# Side-chain swaps in a minibinder against a GNAT family acetyltransferase

The surface covered by the starting binder comprised a strand near the target's N-terminus, a neighbouring leucine-rich helix and the loops around them. The target was a GNAT family acetyltransferase from Bacillales, and the binder a 75-residue minibinder. All structures described here, and all gains, losses and neutral effects, were computational estimates rather than measurements.

Target sequence: MKITLEMAVASDAAAILAMQKSAFLPLLKKYQDSATNPANETLERVLGRISGPGSFYYKIMAQEKMVGAIRIKSDRDCQFWVSPLFVDPLFQGLGIAGRAMKLTELLHAEAATWELATILEEEGNCRFYEKLGYRTTGVSEQLNDRATLGYFKKIATGVDK

Starting binder sequence: MSKNELYFFMIVRLIKKAFRGKRKSKEYKDTMRSNKYQYYRKEPLVVVEFEYEGKRITVRLDRKEEKISIEESDL

Backbone model:
Amino acid sequence: MKITLEMAVASDAAAILAMQKSAFLPLLKKYQDSATNPANETLERVLGRISGPGSFYYKIMAQEKMVGAIRIKSDRDCQFWVSPLFVDPLFQGLGIAGRAMKLTELLHAEAATWELATILEEEGNCRFYEKLGYRTTGVSEQLNDRATLGYFKKIATGVDK
Amino acid sequence: MSKNELYFFMIVRLIKKAFRGKRKSKEYKDTMRSNKYQYYRKEPLVVVEFEYEGKRITVRLDRKEEKISIEESDL
């Protein structure tokens, strides 16, 4: 099945937001991390991420259907943050998120590091990032009695160094 | 030049550099005969296509719409 990353535009923001809420609501219910959970995202914030400096928001397309999204933000020293990354619940478990991560990293070959934060208690997500070459930095932040936010980093390898 | 054109041409440059590093081996010579990457322009479209980690990668820039995409498909 063919996977394509396409640049999001402002008219995509409502559909992106709706899918983001659907994808993250189960984790919000499980971990009760209201302050940081992407299910609490706003339309204004999505629009800002689509158009903002150093921010690259991609739709994840399976054929011609949007099935997820990935947004990255560049920072100093070619440091790139991944936030958010999600796949439509109806299309989860098909390896789509991993393919999207790899395509994003390939498209942004200027990156020195790739970084993200995720709930450590959600072990499947941690294993997913570890399989992609991410490792915990050892930095974490306890959000509540159910959830700890852990920070992960990957040193970019690129196509050729 | 738009930021998307810059990213597209940076990808093309990195692909060419990667294949340059391999061209001295016997295996590299056979790969070059197979045209492991293609680059073409037909306005408004600019495309590079190559093999990476067992998949076909296609990067497209539509210069009129200023849109870039990257696609992964099976060989």

The binder approached mainly through helix 1 and strand 3, the latter pairing with the target's backbone at I3 and L5. Each trial introduced one or more swaps into the parent, meaning the best design up to that point.

## The sheet and the face of helix 1

In trial 1, I11W/I70E yielded a binder predicted to grip the target far less firmly than the parent. Binder I11, in helix 1, had rested against target L107. Binder I70, in strand 3, had formed a backbone hydrogen bond with target L5 and nestled among L5, L103 and L107. The variant could not be placed reliably on the target. A bulky tryptophan may have crowded this leucine patch, or burying a glutamate may have been too costly.

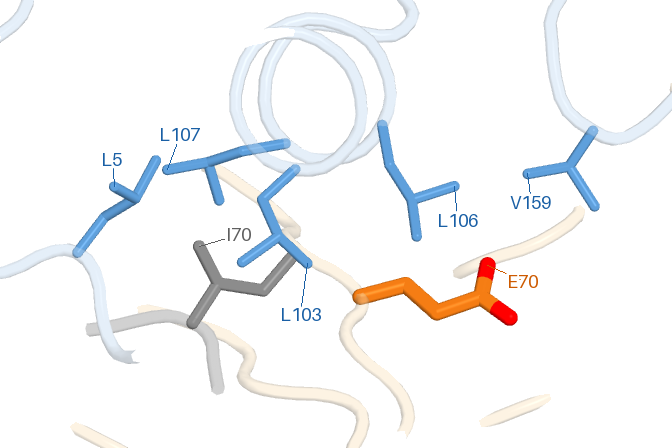
I70E beside target L5, L103, L106, L107 and V159, with the variant laid onto the parent's pose (old side chain gray, new side chain orange, target residues blue). In every panel, a dashed line is a polar contact in that particular model; the discussion ignores those that don't recur across predictions.

With E49S present in trial 2, the binder's predicted hold stayed about the same. Neither glutamate nor serine at this strand 1 position made lasting contact with the target, consistent with the lack of effect. The parent was retained.

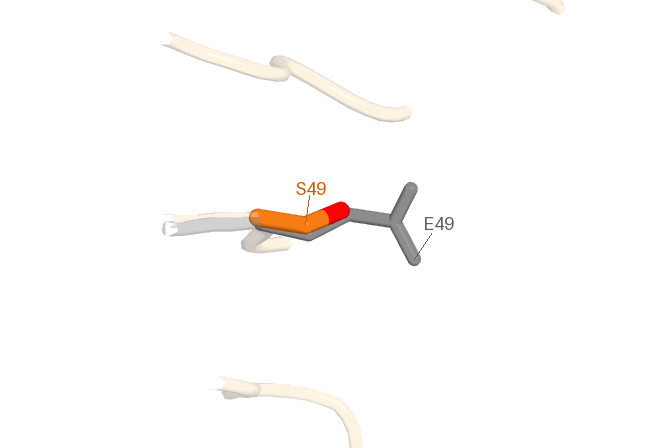
E49S, with no target residue near enough to be drawn.

In the N4Q/I70K variant of trial 3, the modelled hold was far weaker. Binder N4, in helix 1, had touched target M7, but again no reliable binding arrangement emerged. Charges of both signs had now replaced binder I70, suggesting that the surrounding leucines required a nonpolar partner, although each charge had arrived with a second swap.

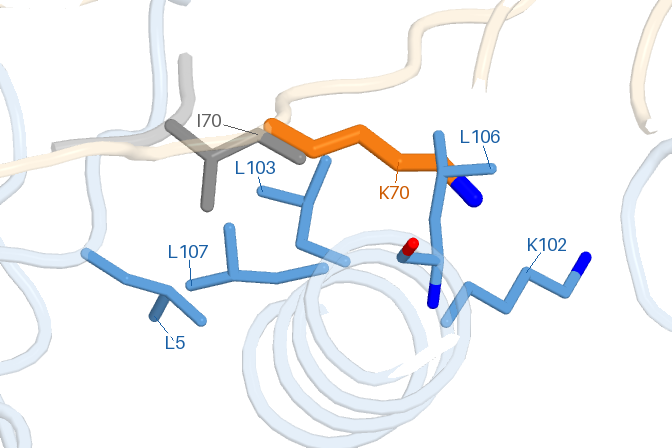
I70K beside target L5, K102, L103, L106 and L107, with the variant laid onto the parent's pose.

## Helix 1 and the start of strand 3

For V12K, in trial 4, predicted affinity was greatly improved, and the variant became the parent. Neither side chain at this helix 1 position engaged the target steadily, but the binder shifted its pose. Binder Y7 left target F56 and H108 for M7, which binder N4 released, while binder L6 reached target F56 and binder M10 reached target L107. The benefit therefore appeared indirect, perhaps arising from a reseating of the helix.

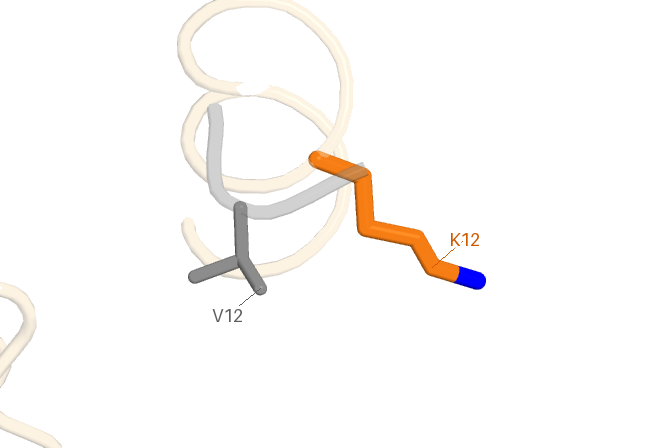
V12K, with no target residue close enough to appear.

Trial 5, Y7H/K67L, produced a binder expected to grip far less firmly. Binder Y7 had lain against target M7, whereas the smaller histidine found no stable partner. In strand 3, binder L67 kept the lysine's contact with target M7 and added L107. New hydrogen bonds joined binder R20 and I68 to the backbone of target A109 and M7, respectively. However, binder L6 lost target F56, and binder M10 lost target L107 and H108. Helix 1 seemed to have been unseated, though either swap could have been responsible.

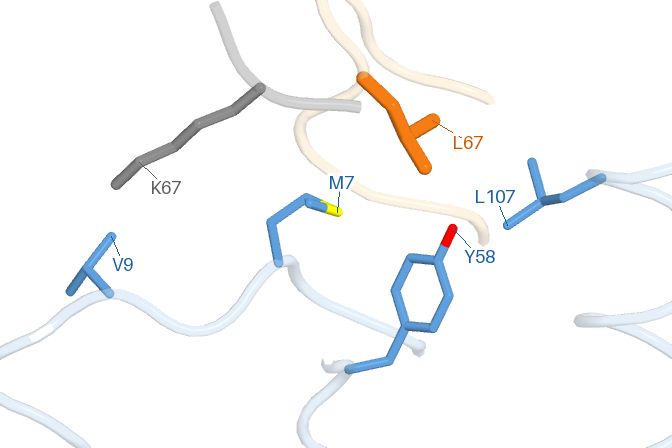
K67L with target M7, V9, Y58 and L107.

Once E66W was introduced in trial 6, the computed hold loosened sharply. Glutamate and tryptophan at this strand 3 position both only grazed target M7, and the sole new contact was between binder S69 and target E6. The contacts did not explain so large a decline.

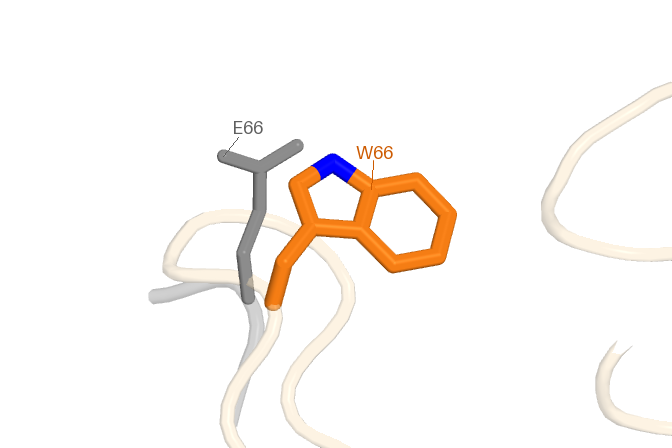
E66W, shown without target residues because none lay close enough.

In trial 7, the Y7L variant had a weaker predicted hold. Like histidine, leucine failed to maintain the binder tyrosine's contact with target M7, although binder S69 again met target E6. This single swap suggested that hydrophobicity alone was insufficient, and that the reach or broad ring of tyrosine suited the flexible methionine.

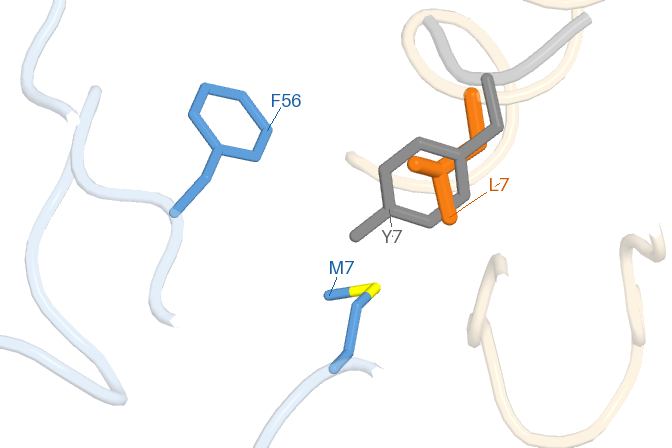
Y7L with target M7 and F56.

## Around the target's helix and C-terminal tail

Predicted affinity improved with L14V/E49S in trial 8, and both swaps were carried forward. In helix 1, binder V14 retained the leucine's contacts with target L106 and L107, while binder S49 remained clear of the interface. Binder K16 gained target V159, and binder K17 gained target L106. A shorter side chain might have let the helix settle closer, but neither swap was tested alone on this parent, so the gain belonged to the pair.

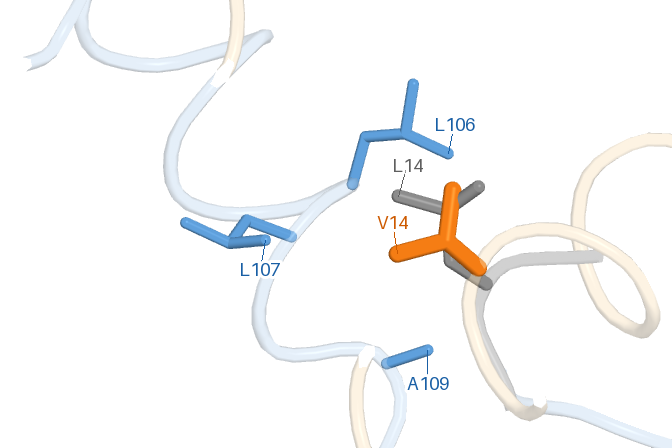
L14V with target L106, L107 and A109.

T58I, in trial 9, gave a binder predicted to grip about as firmly as the parent, which was kept. Neither residue at this strand 2 position had a steady target partner. Binder E71 lost its salt bridge to target K2 and its hydrogen bond to target T4, implying that these polar links were not essential.

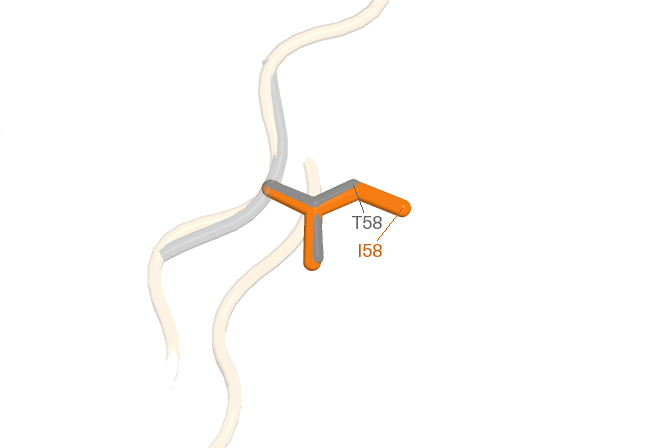
T58I, with no target residue within drawing distance.

With R20L/E66P present in trial 10, the expected hold was essentially maintained, and the swaps were not adopted. Binder R20, in a loop, had only brushed target T157 and G158, whereas leucine settled against them. Binder P66 gave up the glutamate's marginal contact with target M7. Binder D74 gained a hydrogen bond to the backbone of target M1, but binder R13, K16 and Y52 lost target E110, V159 and L106, respectively. These gains and losses may have offset one another.

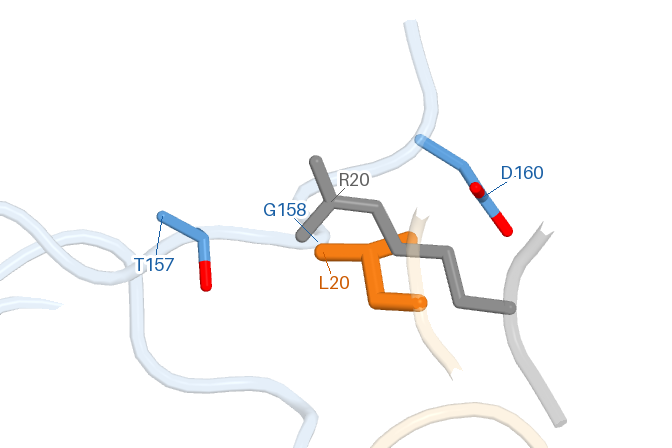
R20L with target T157, G158 and D160.

In the V14T variant of trial 11, the modelled hold was about unchanged, so valine stayed. Binder V14 had made nonpolar contact with target L106 and L107. The similarly shaped threonine still touched L106 and hydrogen-bonded to the backbone of both residues, which may have compensated for burying its hydroxyl. Binder K16 lost contact with target V159.

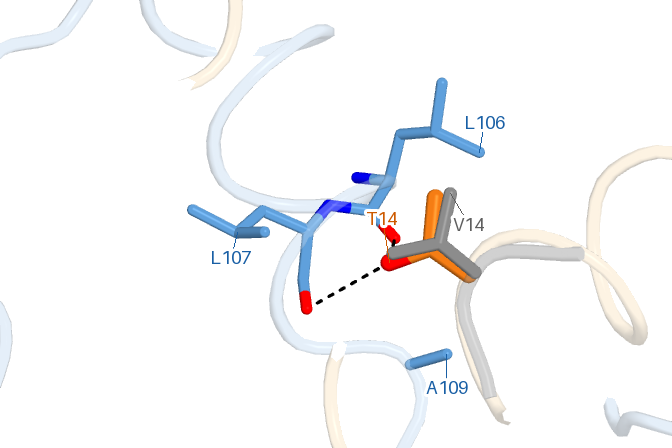
V14T with target L106, L107 and A109.

## Helix 2 and the binder's loops

For N35L, in trial 12, computed affinity improved, and this variant became the parent. Neither residue at this helix 2 position contacted the target consistently, and binder L6 and K16 lost target F56 and V159, respectively. The contacts thus offered no explanation. Leucine favors helices more than asparagine does and may have steadied the binder's own fold.

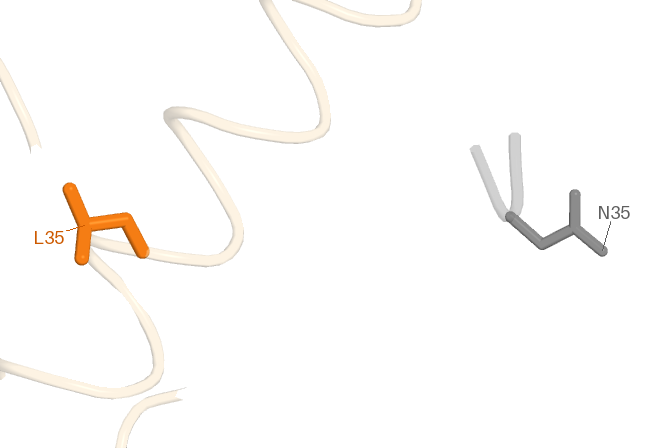
N35L, with the old binder laid onto the new pose and no target residue near enough to be drawn.

Trial 13, R23E/D74E, yielded a binder expected to grip about as firmly, and the parent was retained. Both positions lay in binder loops. Reversing the charge of binder R23 removed its salt bridge with target D160, while binder E74, like the aspartate, only skimmed target M1. The bridge appeared dispensable, perhaps because water competes well for exposed charges.

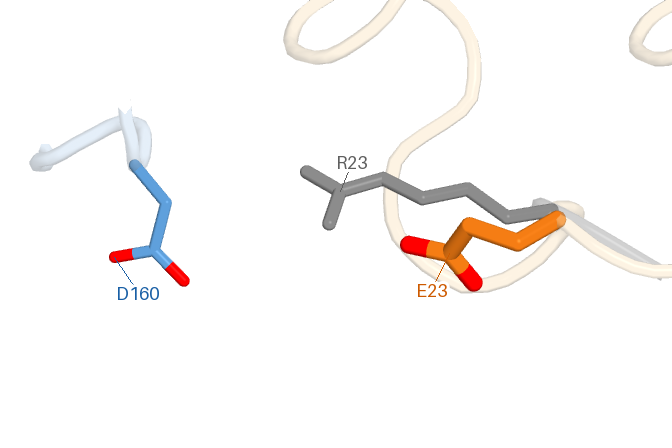
R23E with target D160.

## The leucine patch and the edges of the strand pairing

When E72M was present in trial 14, the predicted hold remained similar, and the swap was not kept. In strand 3, binder M72 preserved the backbone hydrogen bond to target I3 and the contact with L103, but exchanged the glutamate's salt bridge to target R99 for packing against that arginine. Binder R13 gained a salt bridge with target E110, and binder S69 met target E6. Either a charged or a nonpolar chain of this length seemed acceptable.

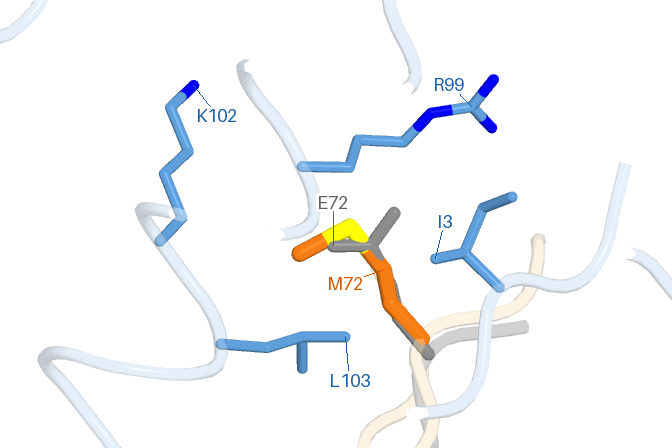
E72M with target I3, R99, K102 and L103.

In trial 15, the V14L reversion left the computed hold about unchanged, and valine was retained. Both binder side chains lay against target L106 and L107. This cautioned against crediting the gain in trial 8 to a shorter side chain, since leucine, valine and threonine were all accommodated here.

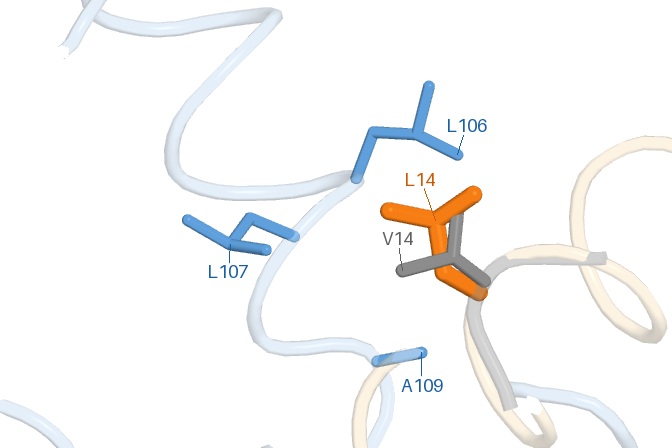
V14L with target L106, L107 and A109.

Predicted affinity was essentially unaltered by V59I in trial 16, and the parent stood. Binder V59, in strand 2, had been just within reach of target L107, and isoleucine made no persistent contact despite its extra carbon. Binder K67 gained target V9 and binder S69 gained target E6, without evident benefit.

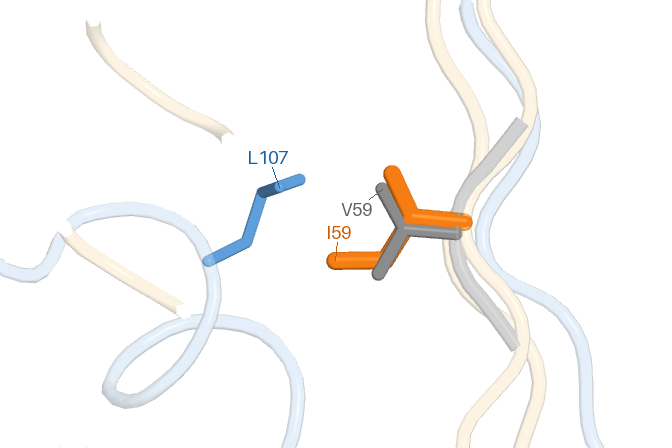
V59I with target L107.

R23Y/K67L, in trial 17, gave a binder modelled to grip far less firmly. Binder Y23 lost the arginine's salt bridge to target D160, while binder L67 extended from target M7 to Y58 and L107. Binder K17 gained target E110 and binder F50 gained target L106, but binder Y7 lost target M7, and binder M10 lost target L107 and H108. The loss at binder M10 echoed trial 5, and losing the salt bridge had been tolerated in trial 13. Leucine at binder position 67 may therefore have displaced helix 1 from L107, although it was never tested alone.

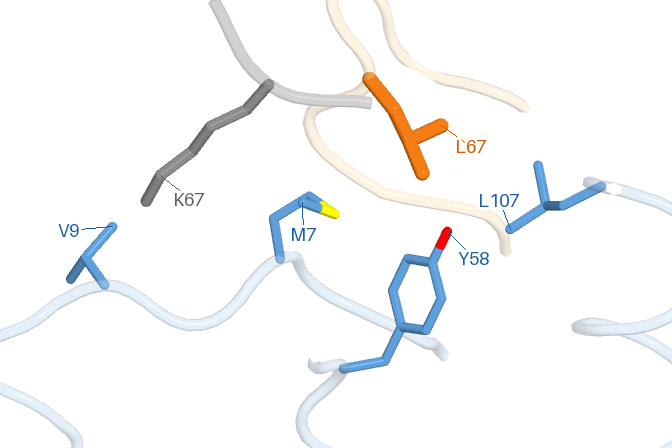
K67L with target M7, V9, Y58 and L107.

With S73D in place in trial 18, the expected hold stayed about the same, and the swap was not adopted. Serine and aspartate at this strand 3 position both touched target K2. The added negative charge formed no salt bridge with that lysine, which may explain the lack of benefit.

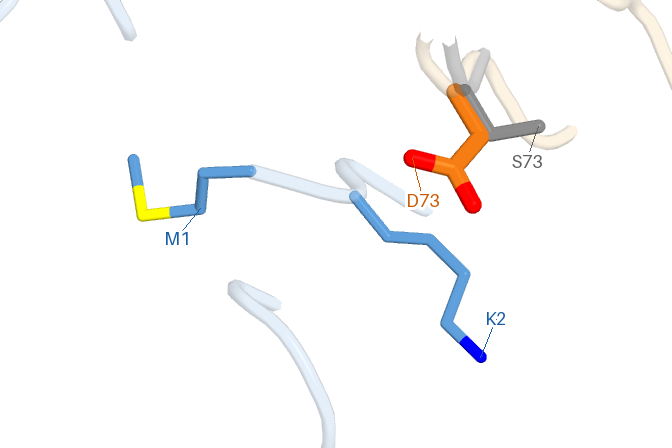
S73D with target M1 and K2.

## What the target wants from a binder

The best design overall came from trial 12 and carried V12K/L14V/N35L/E49S. Its interface was modelled with confidence, and its predicted binding was far stronger than that of the starting binder.

Final binder sequence: MSKNELYFFMIKRVIKKAFRGKRKSKEYKDTMRSLKYQYYRKEPLVVVSFEYEGKRITVRLDRKEEKISIEESDL

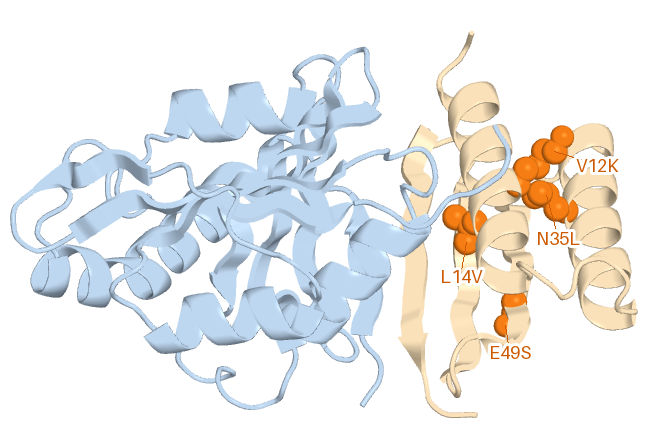
The final complex, with the target in pale blue, the binder in pale orange and the side chains that differ from the start as orange spheres.

The predictions favored a strand paired with target I3 and L5 through binder positions 72 and 70, alongside nonpolar coverage of target L5, L103, L106 and L107. Binder I70 sat at the center of this patch, supported by I68, I57 and Y52. From helix 1, the favored arrangement placed tyrosine at binder position 7 against target M7, methionine at 10 against target L107 and H108, and valine, leucine or threonine at 14 against target L106 and L107. Away from the contact surface, lysine at binder position 12 and leucine at 35 were both favored, apparently for indirect reasons.

The predictions argued against replacing binder Y7 with leucine or introducing tryptophan at position 66. On the weaker evidence of paired swaps, they also disfavored a charge at binder position 70 and leucine at 67. Peripheral salt bridges to target K2, R99 and D160 could each be lost with little predicted cost, so the models favored preserving the leucine patch and the seating of helix 1 over adding contacts at the rim.